User: The target is the S-fimbrial protein subunit SfaG, from Enterobacteriaceae.

Target sequence: MADSPMMKKYALALGLILSNSAMAYNTSDTIQVQVTGQIITAVCEVELDNTVSLGQIARQDLSVPGGNSAPVTFAVKLTNCSPELSKVTIAFSGTPYTADPDFSSAIYANELADGAQDVGLQLLNLDGNALINLANGVNYTMPLIPGSGSKVLSFIARMYTPHGTPTAGDFKSAVTLNFTYE

Starting nanobody, numbered sequentially: QVQLQESGGGLVQAGGSLRLSCAASGHTSRIQFMGWFRQAPGKEREFVGAIEWKLGLTSYADSVKDRFTISRDNAKNTVYLEMNNLKPEDTAVYYCAAVSPAGPDLRDESQYDYWGQGTQVTVSS

Structure prediction before any mutation:
Amino acid sequence: MADSPMMKKYALALGLILSNSAMAYNTSDTIQVQVTGQIITAVCEVELDNTVSLGQIARQDLSVPGGNSAPVTFAVKLTNCSPELSKVTIAFSGTPYTADPDFSSAIYANELADGAQDVGLQLLNLDGNALINLANGVNYTMPLIPGSGSKVLSFIARMYTPHGTPTAGDFKSAVTLNFTYE
Amino acid sequence: QVQLQESGGGLVQAGGSLRLSCAASGHTSRIQFMGWFRQAPGKEREFVGAIEWKLGLTSYADSVKDRFTISRDNAKNTVYLEMNNLKPEDTAVYYCAAVSPAGPDLRDESQYDYWGQGTQVTVSS
Repeated sequence: MADSPMMKKYALALGLILSNSAMAYNTSDTIQVQVTGQIITAVCEVELDNTVSLGQIARQDLSVPGGNSAPVTFAVKLTNCSPELSKVTIAFSGTPYTADPDFSSAIYANELADGAQDVGLQLLNLDGNALINLANGVNYTMPLIPGSGSKVLSFIARMYTPHGTPTAGDFKSAVTLNFTYE
Repeated sequence: QVQLQESGGGLVQAGGSLRLSCAASGHTSRIQFMGWFRQAPGKEREFVGAIEWKLGLTSYADSVKDRFTISRDNAKNTVYLEMNNLKPEDTAVYYCAAVSPAGPDLRDESQYDYWGQGTQVTVSS
């Protein structure tokens, strides 16, 4: 019997509740991050708001190629963690930005077909000893102190413009966070 | 289409300080992240630290944490590496690098599209 102690999984998928723009006439942009999950044996309870709003962003703030908006901070709280856990891995997934393939590994797409163009979502970590761009397919691993029972993981969300020519419109991008514990 | 030029290298005694500069030119609006790497003789190039251009968020390798500081002057398109309490093991050619769009792990040198030619830092014992 060679199986290691069972790695417990708590998968949480975050999907964007898409509301099409009754607000297409304004420049307000909102990112909704939704998390879905499954309960497995040794886990933490995950606390995360199901939406993160970037608010309204003026086009002139995104007027240069590679420009980005003011960041919005959000947090994932892990509570009531099983005492044997020593790390958590979050797998990030969403719709990659394929309007320009050079950016598909770096930012998420606006999922509103009639929404703002030339903008995507960038997520960054605020914790840990390395700066990580949390693009589609990225795994983000953080240590847990065994027995501590809790951890707060902080992130930022911001718009990124590949070409500095965004159009006015609404913005929505769904990112799924899948939690694996060890 | 982005050019990077390091400067400020040289010989310094152990315990001393040195400040490296990395000046960017060309299409510098493309830069989102800049990193510092170093390569000692006979060793693989290793990550030193990185900075996110707009917010000034930084990260550092454990071996240089608390001794090295990365800062930026966006008006001059320049990133600095302030190196304090230098040790002989810090002797290396130091490279700056830049990327946009960024890949997932900025400690991975393969993520960087643009590189300078390097500047030699020698720390005498």

None of these binders has been made or tested, so all structures and binding effects are predictions.

The first round mutates the binder from Q to D at position 32 and S to N at position 100. What happens?

Expert: Q32, in CDR1, hydrogen-bonds to target Q122 and rests against Y160, to which S100 in CDR3 hydrogen-bonds. The pair is predicted to be neutral, so the parent stays. D32 adds a salt bridge to target R158 and N100 a bond to G66's backbone, but binder P104 loses its backbone bond to target N133, perhaps offsetting those gains.

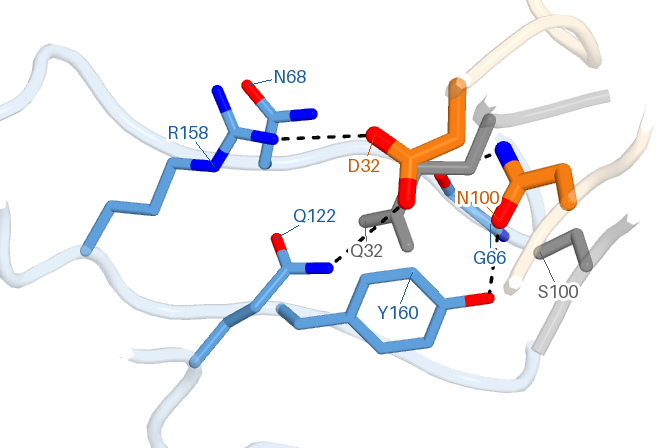
Mutations at 32 and 100 near target Q122, R158 and Y160, with old side chains gray, new ones orange and target residues blue. In every panel, a dashed line is a polar contact in that particular model; only those that persist from model to model count as bonds in the text.

User: What about F to T at position 33 with K to Y at position 54?

Expert: F33 lies against target L124 and L131, while K54 in CDR2 hydrogen-bonds to N68. Predicted affinity falls sharply, and no reliable binding pose emerges. Losing either the hydrophobic ring or lysine's bonds could be responsible.

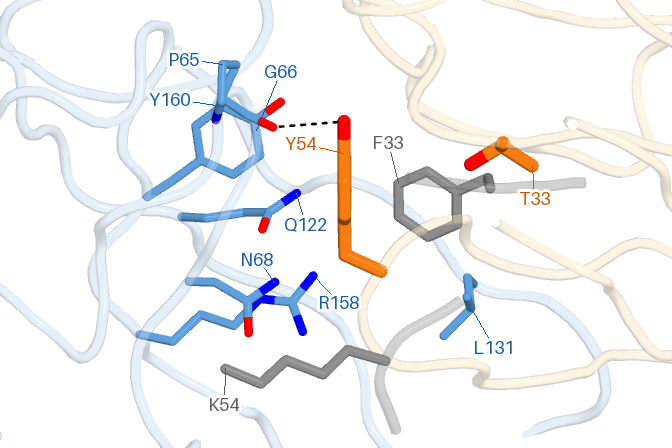
Mutations at 33 and 54, with target N68 and L131.

User: And L to V at position 57?

Expert: L57 in CDR2 touches target L126 and L131. Predicted affinity is essentially unchanged, and the parent stays. The shorter valine retains only L131, which binder E52 now also touches, possibly compensating.

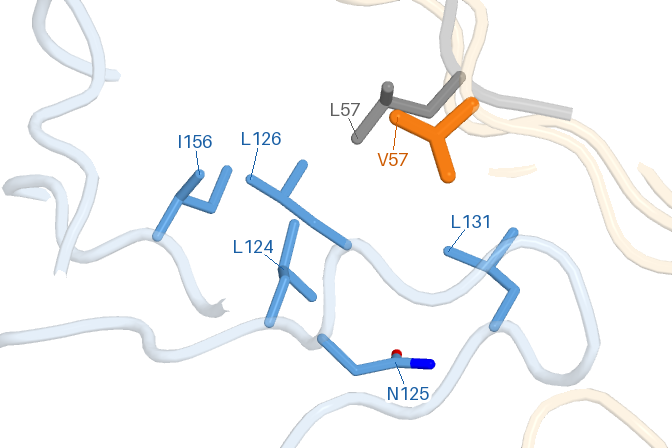
L to V at position 57, near target L126 and L131.

User: How does L to T at position 106 fare?

Expert: L106 in CDR3 leans on target L131. The predicted effect is positive, and this becomes the parent. T106 keeps that contact and hydrogen-bonds to L131's backbone through both its own backbone and its side chain. A small hydroxyl-bearing residue probably lets the chains approach and pair.

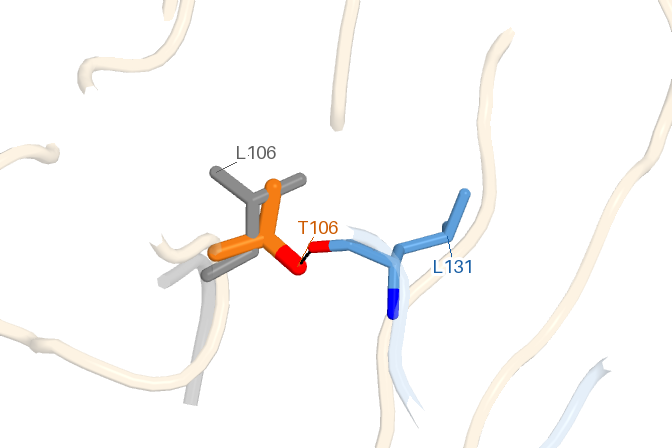
L to T at position 106, beside target L131.

User: Next come T to L at position 58 and S to L at position 59.

Expert: In CDR2, T58 grazes target L131 and S59 sits against A130. Predicted affinity falls, so neither is kept. L58 makes no lasting contact, while L59 touches A130 and L131, and new contacts appear elsewhere. Those gains don't explain the decline, and either mutation could cause it.

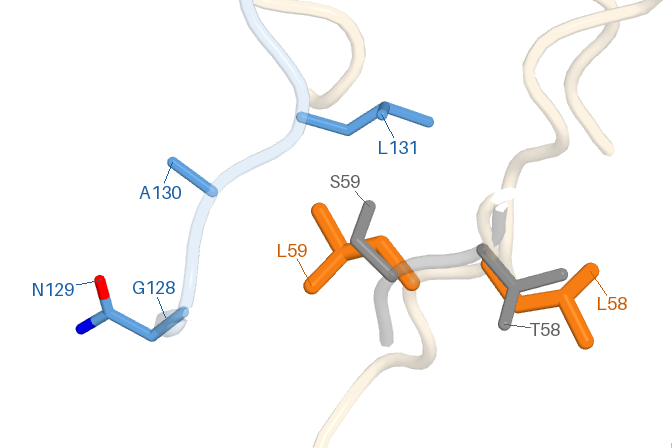
Mutations at 58 and 59, near target A130 and L131.

User: What if S to D at position 59 is made alone?

Expert: This replaces the serine against target A130. It is predicted to be strongly deleterious, leaving no dependable pose. Together with the leucine round, this suggests the spot prefers a small, uncharged side chain.

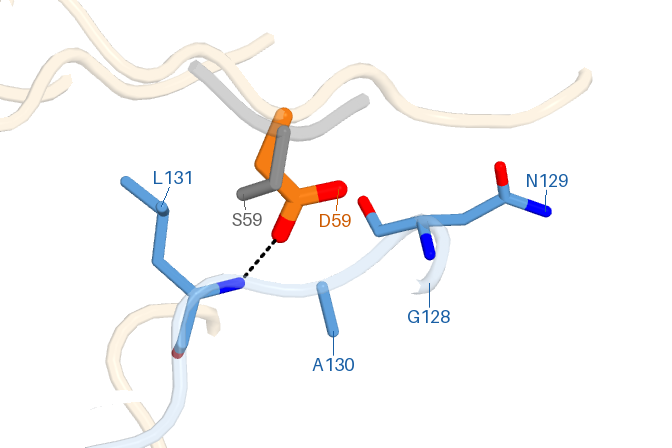
S to D at position 59, near target N129, A130 and L131.

User: What about Q to D at position 32 with L to Y at position 57?

Expert: In the parent, Q32 hydrogen-bonds to target Q122 and L57 touches L126. Predicted affinity rises substantially, and both mutations carry forward. Y57 stays on L126, while D32 only brushes Q122 and Y160. Binder E52 gains target L126, and binder S29 reaches target V64 and P65's backbone. Tyrosine's broad ring may seat the loops better, but neither mutation is tried alone.

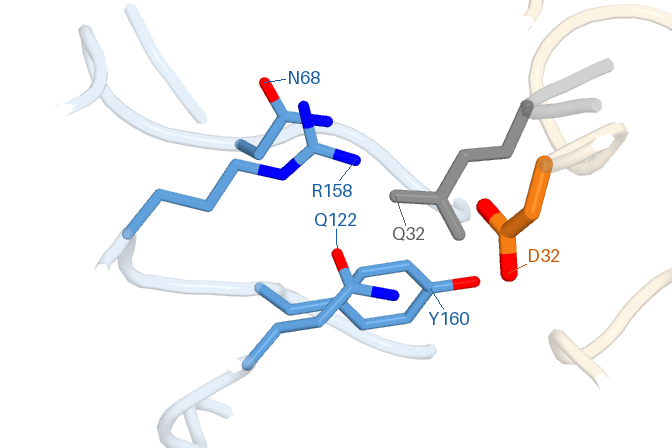
Q to D at position 32, near target Q122, R158 and Y160.

User: Now S to T at position 29, D to Q at position 105 and R to G at position 107?

Expert: S29 touches target V64 and bonds to P65's backbone, D105 skims L131, and R107 rests on A130. The predicted effect is strongly negative, with no trustworthy pose. Threonine might crowd CDR1, or glycine might loosen CDR3, but the causes can't be separated.

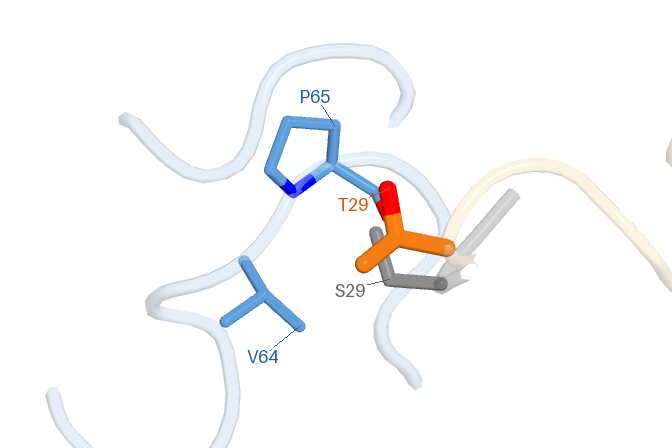
S to T at position 29, with the variant overlaid on the parent's pose near target V64 and P65.

User: How about W to R at position 53 and D to Y at position 108?

Expert: Neither W53 in CDR2 nor D108 in CDR3 consistently touches the target. Predicted affinity drops steeply. The replacements make no stable contact either, but the interface shifts: despite gains elsewhere, binder S29, E52 and S59 lose target V64, L126 and L131, respectively.

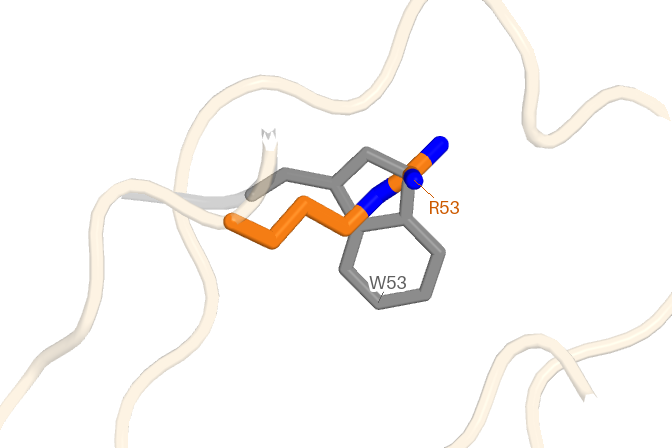
W to R at position 53, with no target residue close enough to draw.

User: And W to R at position 53 by itself?

Expert: W53 has no regular target partner. Its mutation is predicted to be highly deleterious, so it could account for the previous round. R53 stays off the target, and binder E52 again loses target L126. Tryptophan may brace CDR2 in a way that flexible, charged arginine cannot.

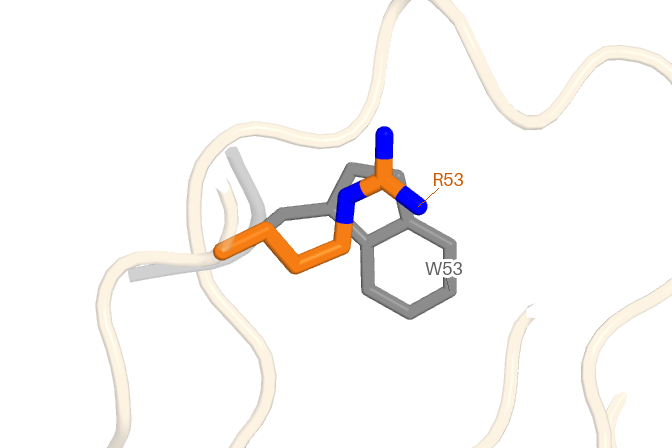
W to R at position 53, with no target residue in range.

User: What does T to L at position 106 do to this parent?

Expert: T106 touches target L131 and bonds to its backbone. The reversal has a large negative predicted effect. Leucine still touches L131, but the hydrogen bonds vanish, as does binder P104's backbone bond to target N133. This supports the idea that hydrogen bonding matters more here than hydrophobic bulk.

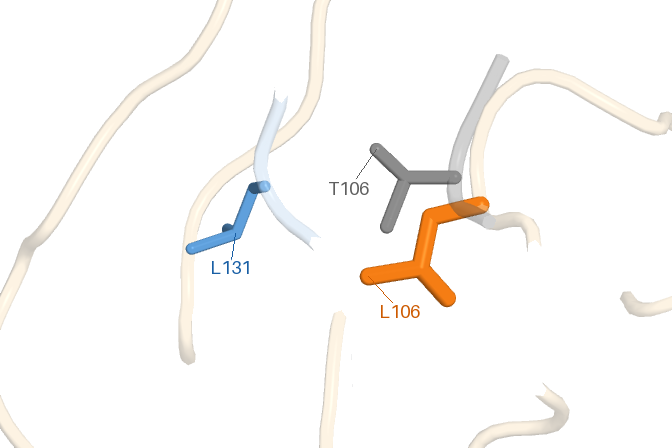
T to L at position 106, beside target L131.

User: What of S to Q at position 100?

Expert: In this parent, S100 has no persistent target contact. Predicted affinity falls a long way. Q100 finds no partner, and although other contacts form, binder S29 loses target V64 and P65, and binder E52 loses target L126. Asparagine seemed tolerated in an earlier pair, so glutamine's extra length may disturb the loops.

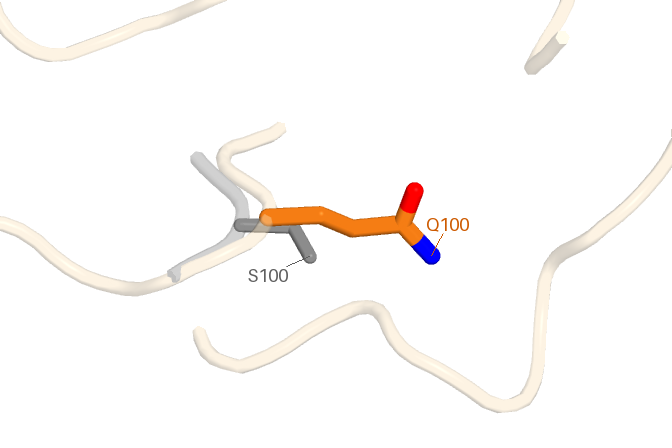
S to Q at position 100, with no target residue near enough to show.

User: And G to L at position 103?

Expert: G103 in CDR3 only lightly meets target N133. The mutation is predicted to be severely deleterious, and no convincing pose remains. The loop may need glycine's backbone freedom or simply lack room for leucine.

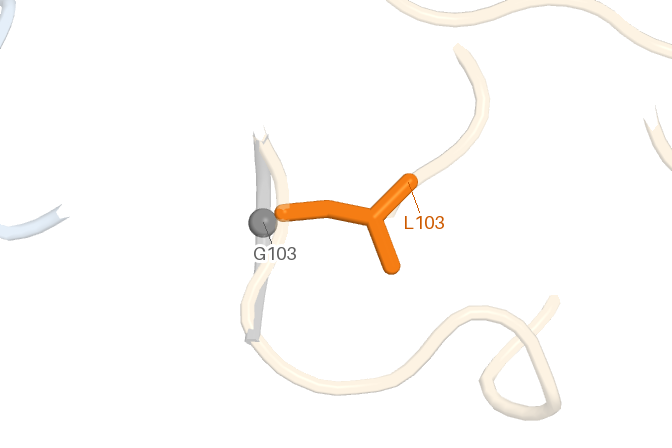
G to L at position 103, with no target residue drawn.

User: What about M to V at position 34, V to T at position 99 and D to Y at position 108?

Expert: None of these, in CDR1 and CDR3, holds a contact with the target. The trio is predicted to be beneficial and becomes the parent. The new residues also stay off the target, but binder K54 gains a bond to target N68, binder Y57 reaches target I156, and binder D105 meets target I132. Loop repositioning is plausible, though no single mutation can be credited.

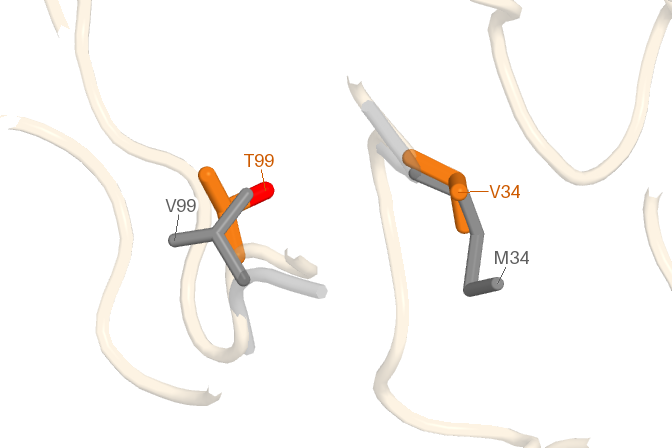
Mutations at 34 and 99, with no target residue within range.

User: And F to L at position 33, L to Y at position 55 and A to S at position 102?

Expert: F33 lies on target L126 and L131, L55 on P71, and A102 on N133. The predicted effect is heavily negative, with no credible pose, so the parent stays. Any of these changes in size or polarity could spoil the fit.

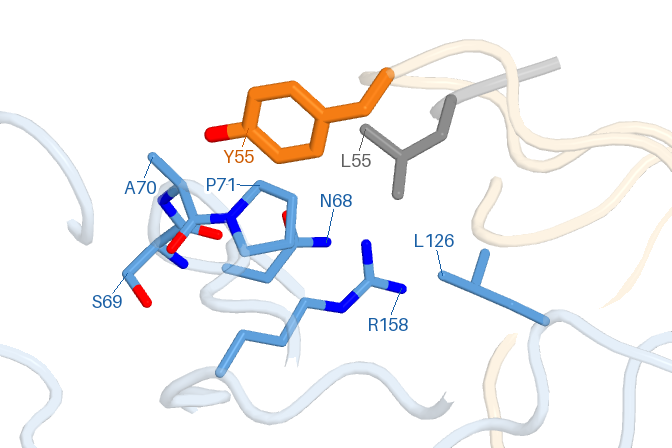
L to Y at position 55, near target N68, P71 and R158.

User: Which design is best overall, and what does this target want?

Expert: The best combines D32, V34, Y57, T99, T106 and Y108, with a confidently modelled interface and predicted affinity far above the start.

Its sequence: QVQLQESGGGLVQAGGSLRLSCAASGHTSRIDFVGWFRQAPGKEREFVGAIEWKLGYTSYADSVKDRFTISRDNAKNTVYLEMNNLKPEDTAVYYCAATSPAGPDTRYESQYDYWGQGTQVTVSS

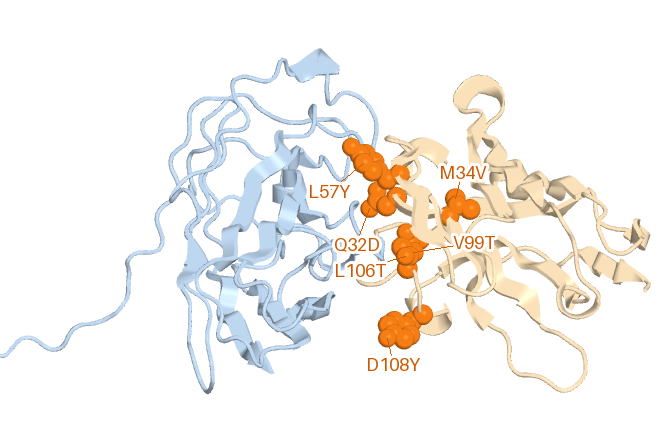
The final complex, with the target pale blue, the binder pale orange and mutated side chains as orange spheres.

The predictions favor backbone pairing with target L131 and N133, through binder T106 and P104, with threonine clearly preferred to leucine at 106. They favor hydrophobic cover for target L126, L131 and I156, supplied by aromatic F33 and Y57, while binder L55 covers target P71 and binder P101 covers target F103 and A106.

Polar contacts complete the model: binder E52 forms a salt bridge with target R158, and binder K54, D32 and S29 hydrogen-bond to target N68, Q122 and P65, respectively. Their individual contributions remain unresolved.

The predictions also favor keeping small, neutral S59, along with W53, S100 and G103, which seem to shape the loops while making little or no target contact. They disfavor aspartate at 59, arginine at 53, glutamine at 100 and leucine at 103. Both combinations that replace F33 fare poorly, so keeping its ring is the cautious choice.